# An antibody Fv against a 4-fold beta flower domain-containing protein

The starting design was an Fv that sat mainly on loops of its target, a 4-fold beta flower domain-containing protein.

Target sequence: MELTFYDRNGQPYCYCQDDEHLYTFGGLPIAYIYEESIYSFPGRHLGWFVNGWIYDPNGRALLFTEHANGGPGRPGRGGRPGKAGRGGRPGKGGRAGRPGRPGLTASWSNLTAAEFFNHP

Starting design: VH: QVQLVQSGAEVKKPGSSVKVSCKASGGSISYSLISWVRQAPGQGLEYLGEVVPIVGFINYNKKFKGRVTITADKSTSTAYMELSSLRSEDTAVYYCARLELSDYPSYDQSYYWGQGTMVTVSS VL: DVVMTQSPLSLPVTLGQPASISCRSSQSLLQSDGNNLLNWFQQRPGQSPRRLIYKASNRDSGVPDRFSGSGSGTDFTLKISRVEAEDVGVYYCMQDKYDPPTFGQGTKLEIK

The predicted pose of the binder on its target:
Amino acid sequence: MELTFYDRNGQPYCYCQDDEHLYTFGGLPIAYIYEESIYSFPGRHLGWFVNGWIYDPNGRALLFTEHANGGPGRPGRGGRPGKAGRGGRPGKGGRAGRPGRPGLTASWSNLTAAEFFNHP
Amino acid sequence: QVQLVQSGAEVKKPGSSVKVSCKASGGSISYSLISWVRQAPGQGLEYLGEVVPIVGFINYNKKFKGRVTITADKSTSTAYMELSSLRSEDTAVYYCARLELSDYPSYDQSYYWGQGTMVTVSS
Amino acid sequence: DVVMTQSPLSLPVTLGQPASISCRSSQSLLQSDGNNLLNWFQQRPGQSPRRLIYKASNRDSGVPDRFSGSGSGTDFTLKISRVEAEDVGVYYCMQDKYDPPTFGQGTKLEIK
């Protein structure tokens, strides 16, 4: 199933087409999903994917899908661009220990999507 | 203009290792997909692996898993490919290639290849 | 691995005439957004490869309009409407949907 992830302005930022790997529409492979968690490819825990939302480490919402439930009020979704010519090609490091999940809030994250994914 | 410069040709003995460098001039490789591809004399192209430095993404062709190590140094804008336990069939020209990526879609994704590095493995 | 099969492997062409190269993939390269993750490369004698076509039909920057790509799913074609002397070289298709990316065996274009 394919998912598109939208930011607080309703702009599409990344997609997932194999239930695991996230890519920006500009072709950047940014993270992967494992058991409701978001990991960097080196294996660092970045946040959570719960109820159609990606949440930051403090339980604040970062990105939403069309299936999102809960979280902050969502803007209208912008049109989805074509993908930049990448398929799924995972390489993964060993995962860090999974932290305790925070309380999930109805607040938007203070991070941009780029800041969330580009903090190794 | 093409902005990838690779290290010079190498002659190696079987069982040794080679490390090829690929330097991008005039810009950062943080958001680049740097791929390594080889071409044995008179043969076609074969993918070895790739790296996206900003996110720590690395992928290897499983055929070469265990012998290929790919790294990147963002501060010097240089990617490296090391091939260990060399065999005569590893004799080839080794290319790096750079595809520019972004957080958002771009219809002008530049795609450049380095000049190639000849690696000869002989006794 | 996904096997990419090119035809013909050798293509002698008269200057000014059209040329056509086929590429078949062992698996569909079609994505859910309608794009096909199929590239075409040109390698002139003694040079590094150069991308000509991406996503099956899009010309890369600086590629002359006599080059065109078509096809979908498993069957793809690169066409040169009028072959010029500078077109001599080896042409490769490449799929970038499945790991690892794989190339066709190449088609050597020569002027006869």
């Amino acid at each position: 199933m394919e998912l598109t992830f939208y930011d607080r302005n309703g702009q599409p930022y990344c997609y997932c087409q194999d239930d695991e790997h996230l890519y920006t529409f500009g072709g950047l492979p940014i993270a992967y999903i494992y058991e409701e968690s978001i990991y960097s490819f080196p294996g660092r825990h970045l946040g959570w994917f719960v109820n159609g939302w990606i949440y930051d480490p403090n339980g604040r919402a970062l990105l939403f899908t069309e299936h999102a439930n809960g979280g902050p009020g969502r803007p209208g979704r912008g049109g989805r661009p074509g993908k930049a010519g990448r398929g799924g090609r995972p390489g993964k490091g060993g995962r860090a220990g999974r932290p305790g999940r925070p309380g999930l809030t109805a607040s938007w994250s203070n991070l941009t999507a780029a800041e969330f994914f580009n903090h190794p | 203009q093409v902005q990838l410069v690779q290290s010079g040709a190498e002659v190696k003995k079987p069982g040794s290792s080679v490390k090829v460098s690929c330097k991008a001039s005039g810009g950062s490789i943080s958001y680049s997909l740097i791929s390594w591809v080889r071409q044995a004399p008179g043969q076609g192209l074969e993918y070895l692996g790739e790296v996206v430095p900003i996110v720590g993404f690395i992928n290897y062709n499983k055929k070469f898993k265990g012998r290929v190590t790919i790294t990147a140094d963002k501060s010097t804008s240089t990617a490296y490919m090391e091939l260990s336990s060399l065999r005569s069939e590893d004799t080839a020209v080794y290319y790096c290639a750079r595809l520019e990526l972004s957080d958002y879609p771009s219809y002008d994704q530049s795609y450049y290849w380095g000049q190639g590095t000849m690696v000869t493995v002989s006794s | 691995d996904v096997v990419m099969t090119q035809s013909p492997l050798s293509l002698p062409v008269t200057l000014g005439q059209p040329a056509s190269i086929s590429c078949r993939s062992s698996q569909s390269l079609l994505q859910s957004d309608g794009n096909n993750l199929l590239n075409w490369f040109q390698q002139r004698p003694g040079q590094s490869p150069r991308r000509l076509i991406y996503k099956a039909s899009n010309r890369d920057s600086g590629v002359p309009d006599r080059f065109s790509g078509s096809g979908s799913g498993t069957d793809f074609t690169l066409k040169i409407s009028r072959v010029e002397a500078e077109d001599v070289g080896v042409y490769y298709c490449m799929q970038d949907k499945y790991d690892p990316p794989t190339f066709g065996q190449g088609t050597k274009l020569e002027i006869k």

Every structure and every effect on binding described here was computed, and none was measured. Residues are numbered sequentially along each chain.

VH covered a largely hydrophobic patch. Its CDR-H2 residues Val52, Val55 and Phe57 lay against target Pro29, Ile30 and Phe41, while CDR-H3 followed target Thr24 through Leu28. VL mostly met the glycine-rich, basic stretch from target Lys83 to Arg89. There, VH Glu50 and VL Asp96 each formed salt bridges with target Arg86 and Arg89.

## Candidate 1

Changing VH Val52 to Trp, Phe57 to Asp and Leu101 to Arg was predicted to leave the Fv far less able to bind, so the starting design remained the incumbent.

The original side chains had covered target Gly27, Leu28, Pro29, Phe41 and Arg89. The variant could not be placed reliably. Added bulk and charge on a mostly nonpolar surface plausibly hurt, though no single substitution could be blamed.

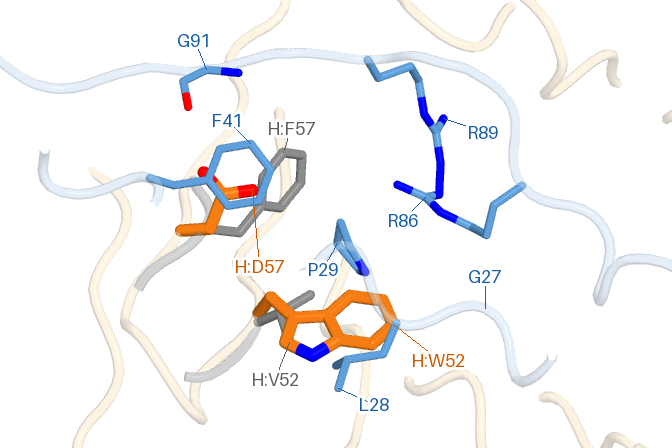
VH Phe57 to Asp and Val52 to Trp, laid onto the earlier pose near target Pro29, Phe41 and Arg89, with old side chains gray, new ones orange and target residues blue. The close-ups each come from a single predicted structure, whose polar contacts are dashed; only those that persist from model to model count as bonds in the text.

## Candidate 2

With VH Ser102 to Leu and VL Ser32 to His, modelled binding was far worse, and the incumbent stayed.

VH Ser102 had hydrogen-bonded through its backbone to target Thr24 and Gly26, and VL Ser32 had bonded to target Glu2 and Lys83. No trustworthy pose emerged, but either larger side chain might have crowded a close polar contact.

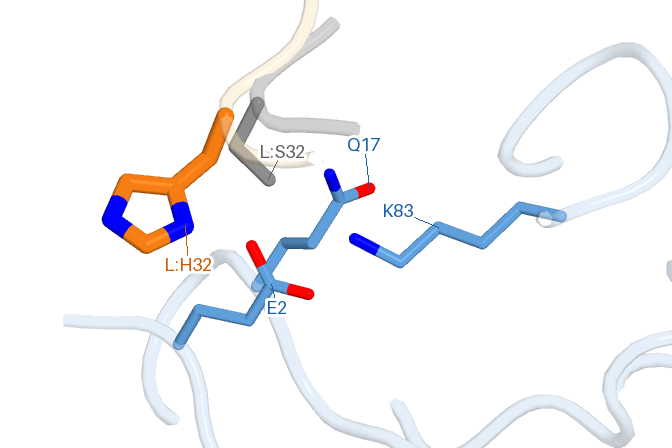
VL Ser32 to His, beside target Glu2, Gln17 and Lys83.

## Candidate 3

Set against the incumbent, VH Gly56 to Ala with VL Leu37 to Ile and Asp99 to Gln was about equal in predicted binding and was not kept.

VH Ala56 turned a glancing contact with target Pro42 into packing, VL Ile37 stayed on target Gly85, and VL residue 99 shifted from target Arg89 to Gly88. Target Arg89 also lost its salt bridges, perhaps offset by new contacts from VH Asn59 to target Pro90 and Gly91.

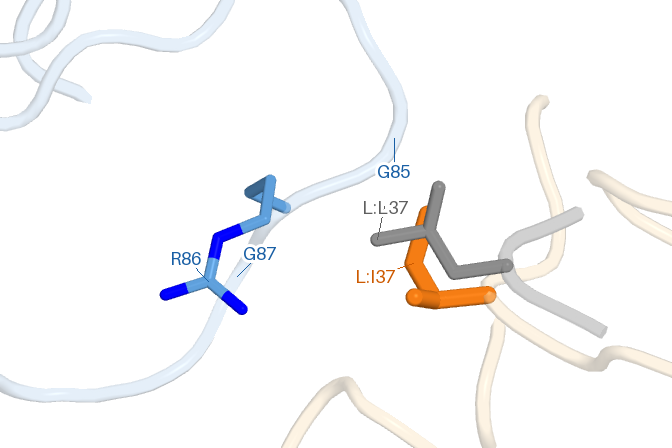
VL Leu37 to Ile, with target Gly85, Arg86 and Gly87.

## Candidate 4

After VH Ile58 to Thr and Leu101 to Phe, the computed grip neither tightened nor loosened appreciably, and the incumbent stood.

VH residue 58 remained marginal. VH Phe101 kept leucine's packing against target Gly27 and Leu28 and added Gly26, suggesting room for a larger hydrophobe. Elsewhere, VL Asp96 lost its salt bridge to target Arg86.

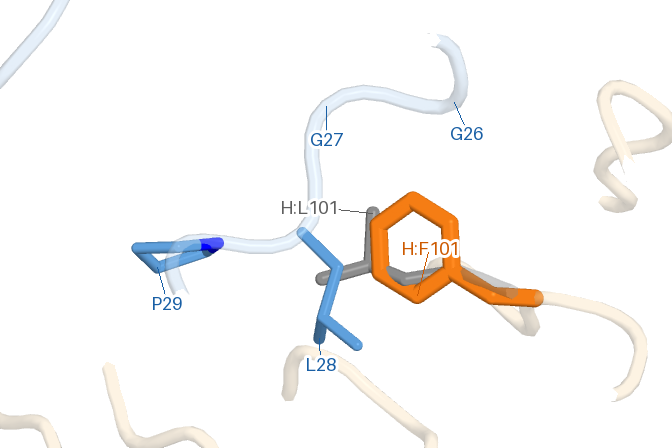
VH Leu101 to Phe, alongside target Gly26 through Pro29.

## Candidate 5

For VH Phe57 to Glu and Leu101 to Val, predicted affinity was far lower than the incumbent's, and the pair was dropped.

There was no dependable pose to inspect. As in candidate 1, an acid replaced the ring that had lain against target Pro29, Phe41 and Arg89, hinting that charge could not replace that packing. The shorter valine may also have lost its reach to target Leu28.

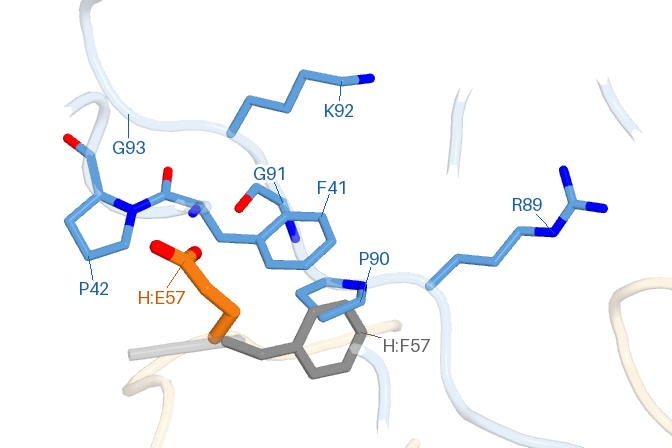
VH Phe57 to Glu, near target Phe41, Pro42 and Arg89.

## Candidate 6

VH Ser102 to Gly, with VL Gln31 to Phe and Ser32 to Gly, was expected to leave the Fv less able to bind and was set aside.

VH Gly102 preserved the backbone hydrogen bonds. However, VL Phe31 traded a hydrogen bond to target Gln17 for packing, and VL Gly32 gave up the bonds to target Glu2 and Lys83. VH Glu50 also lost its salt bridges. Together, these polar losses may explain the decline.

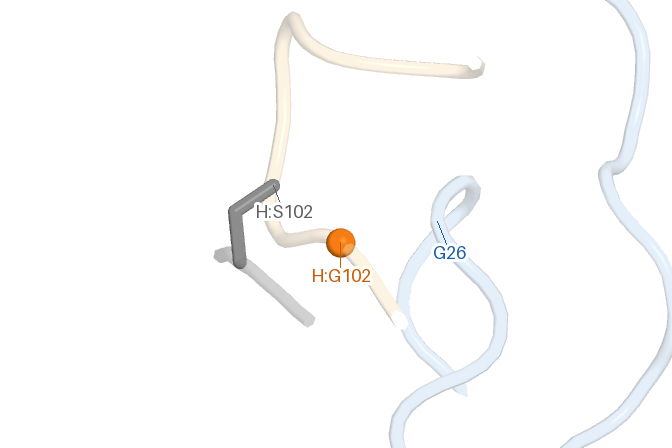
VH Ser102 to Gly, next to target Gly26.

## Candidate 7

The variant carrying VH Glu50 to Ile and Ser102 to Arg bound far worse in the prediction, leaving the incumbent in place.

Its position on the target was uncertain. Isoleucine removed a charge partner of target Arg86 and Arg89, while arginine added bulk where the CDR-H3 backbone had met target Gly26. Either could have been responsible.

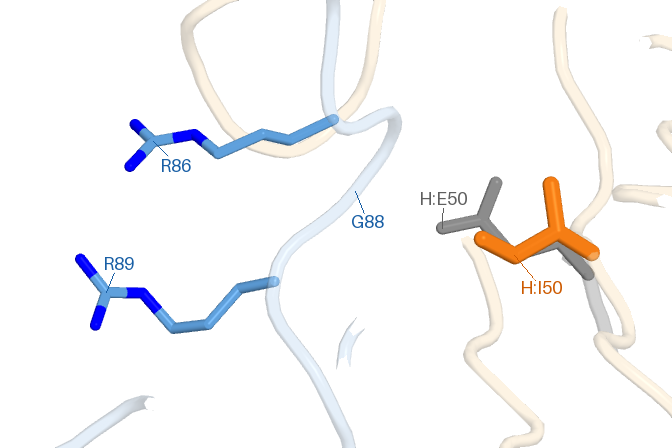
VH Glu50 to Ile, with target Arg86, Gly88 and Arg89.

## Candidate 8

Compared with the incumbent, VH Leu101 to Arg with VL Leu37 to Trp was far inferior in computed binding and was discarded.

The VH leucine had rested on target Gly27 and Leu28, the VL leucine on target Gly85. Such close approaches to the main chain may accommodate a charge or an indole poorly, although no reliable pose was available to check this.

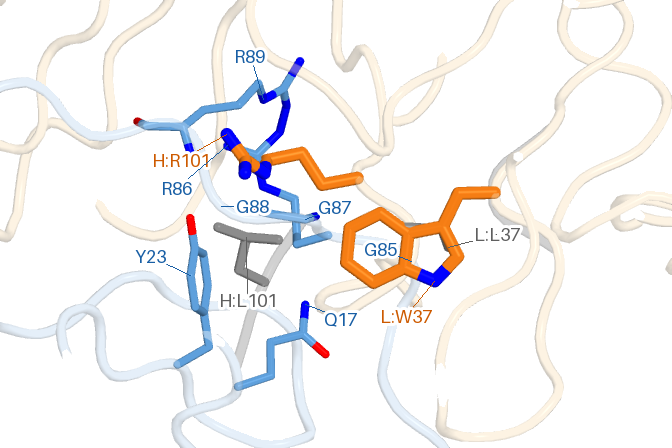
VH Leu101 to Arg and VL Leu37 to Trp, laid onto the earlier pose near target Tyr23 and Gly85 through Arg89.

## Candidate 9

With VH Asn59 to Gln and VL Lys55 to Tyr, the modelled grip was essentially unchanged, and neither substitution was retained.

VH residue 59 still only grazed the target. VL Tyr55 hydrogen-bonded to the backbone of target Ala84, where lysine had bonded to that of Lys83. VH Glu50 lost its salt bridges here too, so their loss did not always signal weaker predicted binding.

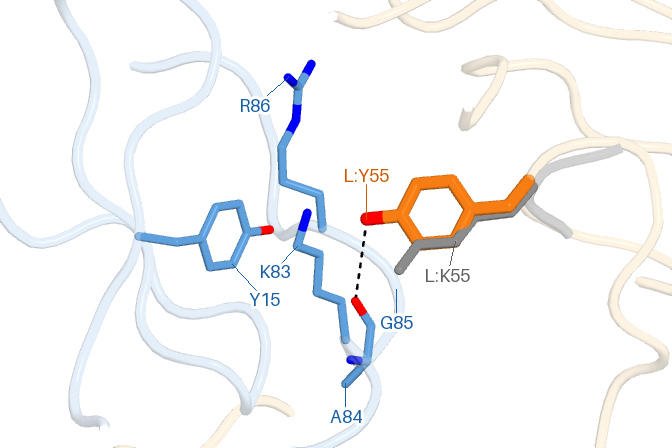
VL Lys55 to Tyr, with the old binder laid onto the new pose near target Lys83, Ala84 and Gly85.

## Candidate 10

VH Tyr31 to Arg and Val55 to Thr, with VL Asn35 to Asp, gave higher predicted affinity, and this candidate became the incumbent.

VH Thr55 kept valine's contact with target Ile30, added Leu28 and Pro29, and hydrogen-bonded to the Pro29 backbone. A hydroxyl on a side chain of similar shape plausibly suited that spot, though its effect was not isolated. VH Arg31 still lay against target Leu28, and VL Asp35 still only brushed target Lys83. Nearby, VL Asp33 gained a salt bridge to that lysine, while VL Asp96 lost its bridge to target Arg86.

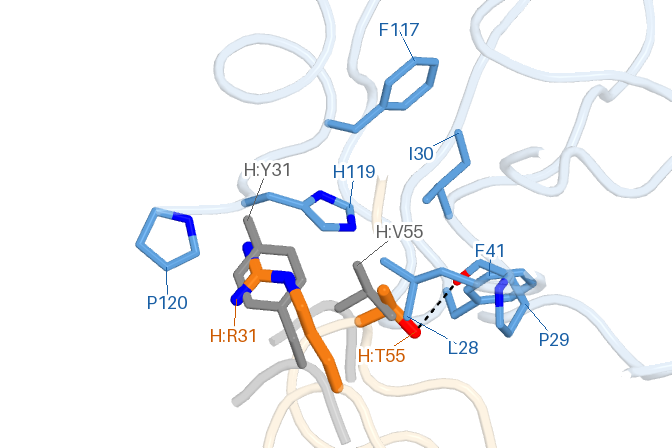
VH Val55 to Thr and Tyr31 to Arg, around target Leu28, Pro29, Ile30 and His119.

## Candidate 11

Changing VH Ser102 to Ile and Ser106 to Thr was predicted to leave the Fv far less able to bind, so candidate 10 remained the incumbent.

The variant found no convincing placement. VH Ser106 had only skimmed target Gly26 and Ala84, so suspicion fell on VH position 102, where bulk again may have disturbed the backbone bonds to target Thr24 and Gly26.

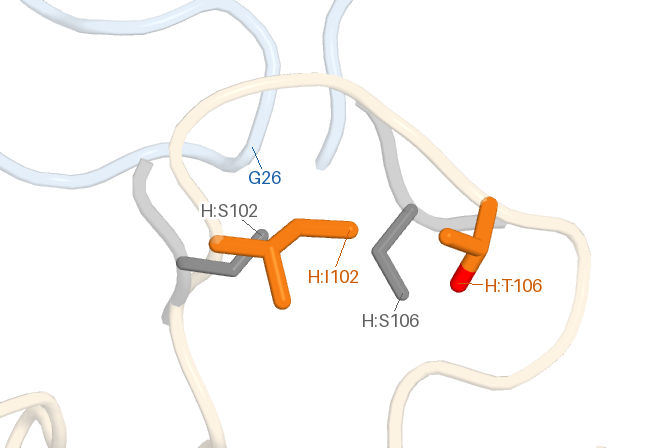
VH Ser102 to Ile and Ser106 to Thr, near target Gly26.

## Candidate 12

With VL Asp33 to Thr and Lys55 to Ser, the Fv was computed to bind worse, and the incumbent held.

VL Asp33 had sat near the like charge of target Glu2, but had also hydrogen-bonded to target Gln17 and paired with Lys83. Threonine made only faint contacts. VL Ser55 no longer reached the backbone of target Lys83, so releasing that lysine was a likely cost.

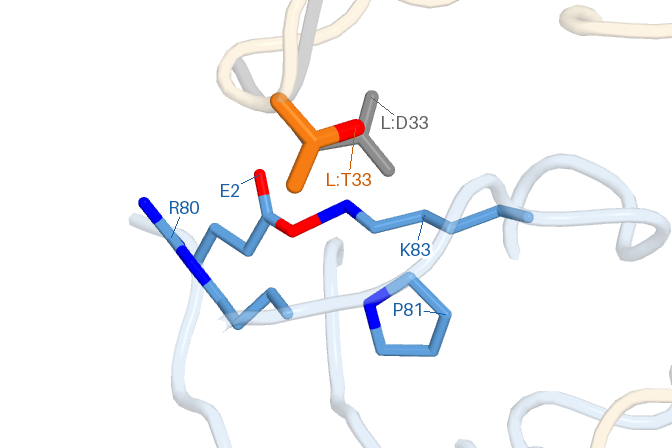
VL Asp33 to Thr, with the old binder laid onto the new pose near target Glu2, Arg80, Pro81 and Lys83.

## Candidate 13

Set against the incumbent, VH Ser30 to Asp with VL Asp60 to Ala was superior in predicted binding and was carried forward.

Neither position touched the target steadily before or after, so the contacts offered no direct explanation. Elsewhere, VH Tyr104 settled against target Tyr13, and VL Asp33 left target Glu2 and bonded to the Lys83 backbone, while hydrogen bonds to target Gln17 were lost.

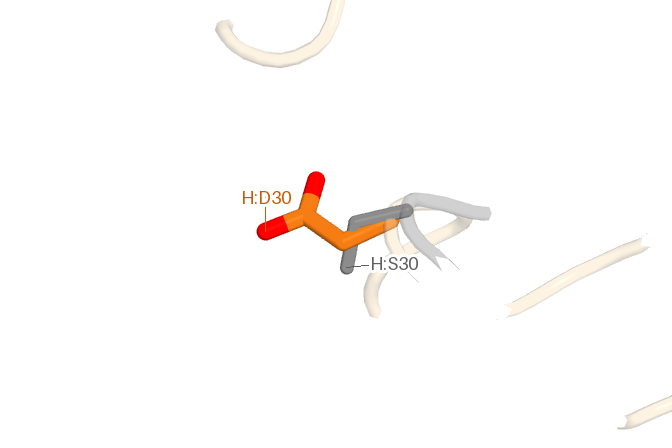
VH Ser30 to Asp, with no target residue close enough to draw.

## Candidate 14

After VH Gly56 to Asp and Asp103 to Ile, the predicted grip tightened, and this candidate replaced the incumbent.

Both positions had been marginal. VH Asp56 now rested against target Pro42, and VH Ile103 took over from VH Tyr104 on target Tyr13, whose ring probably suited a hydrocarbon better than a carboxylate. VH Arg31 also gained hydrogen bonds to the backbone of target His119 and Pro120. The two substitutions' contributions could not be separated.

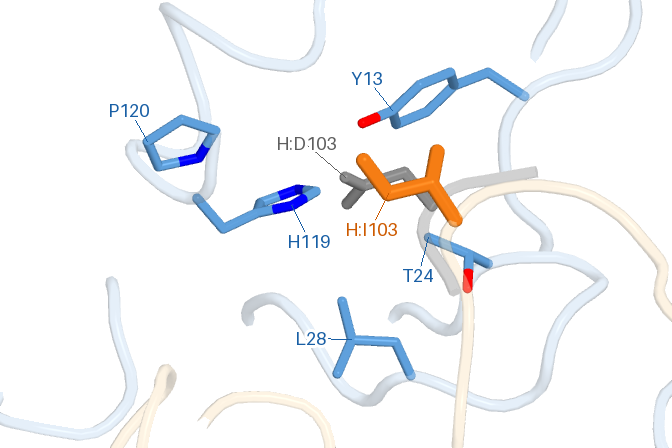
VH Asp103 to Ile, among target Tyr13, Thr24 and Leu28.

## The final design and what the target favors

Candidate 14 was the best overall, with predicted binding far better than the start's. It carried VH Asp30, Arg31, Thr55, Asp56 and Ile103, and VL Asp35 and Ala60.

Final design: VH: QVQLVQSGAEVKKPGSSVKVSCKASGGSIDRSLISWVRQAPGQGLEYLGEVVPITDFINYNKKFKGRVTITADKSTSTAYMELSSLRSEDTAVYYCARLELSIYPSYDQSYYWGQGTMVTVSS VL: DVVMTQSPLSLPVTLGQPASISCRSSQSLLQSDGDNLLNWFQQRPGQSPRRLIYKASNRASGVPDRFSGSGSGTDFTLKISRVEAEDVGVYYCMQDKYDPPTFGQGTKLEIK

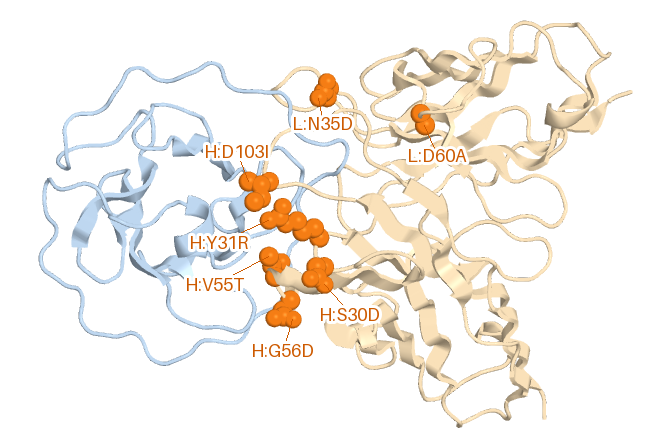
The whole final complex, with the target pale blue, the binder pale orange and side chains that differ from the start as orange spheres.

Because substitutions always came in groups, preferences at single positions remain inferences. The predictions favored a hydrophobic center: an aromatic ring at VH 57 against target Pro29 and Phe41, leucine or phenylalanine at VH 101 over target Gly27 and Leu28, and isoleucine at VH 103 on target Tyr13.

Around it, they favored hydrogen bonds to the target's backbone from VH Arg31, Thr55 and the small Ser102, and polar partners for target Lys83, supplied by VL Asp33 and Lys55, although tyrosine was tolerated at VL 55. The acids VH Glu50 and VL Asp96 faced target Arg86 and Arg89, though individual salt bridges came and went.

The predictions argued against combinations that put bulk at VH 102, an acid at VH 57 or arginine at VH 101, and against stripping CDR-L1 of its polar contacts with the target.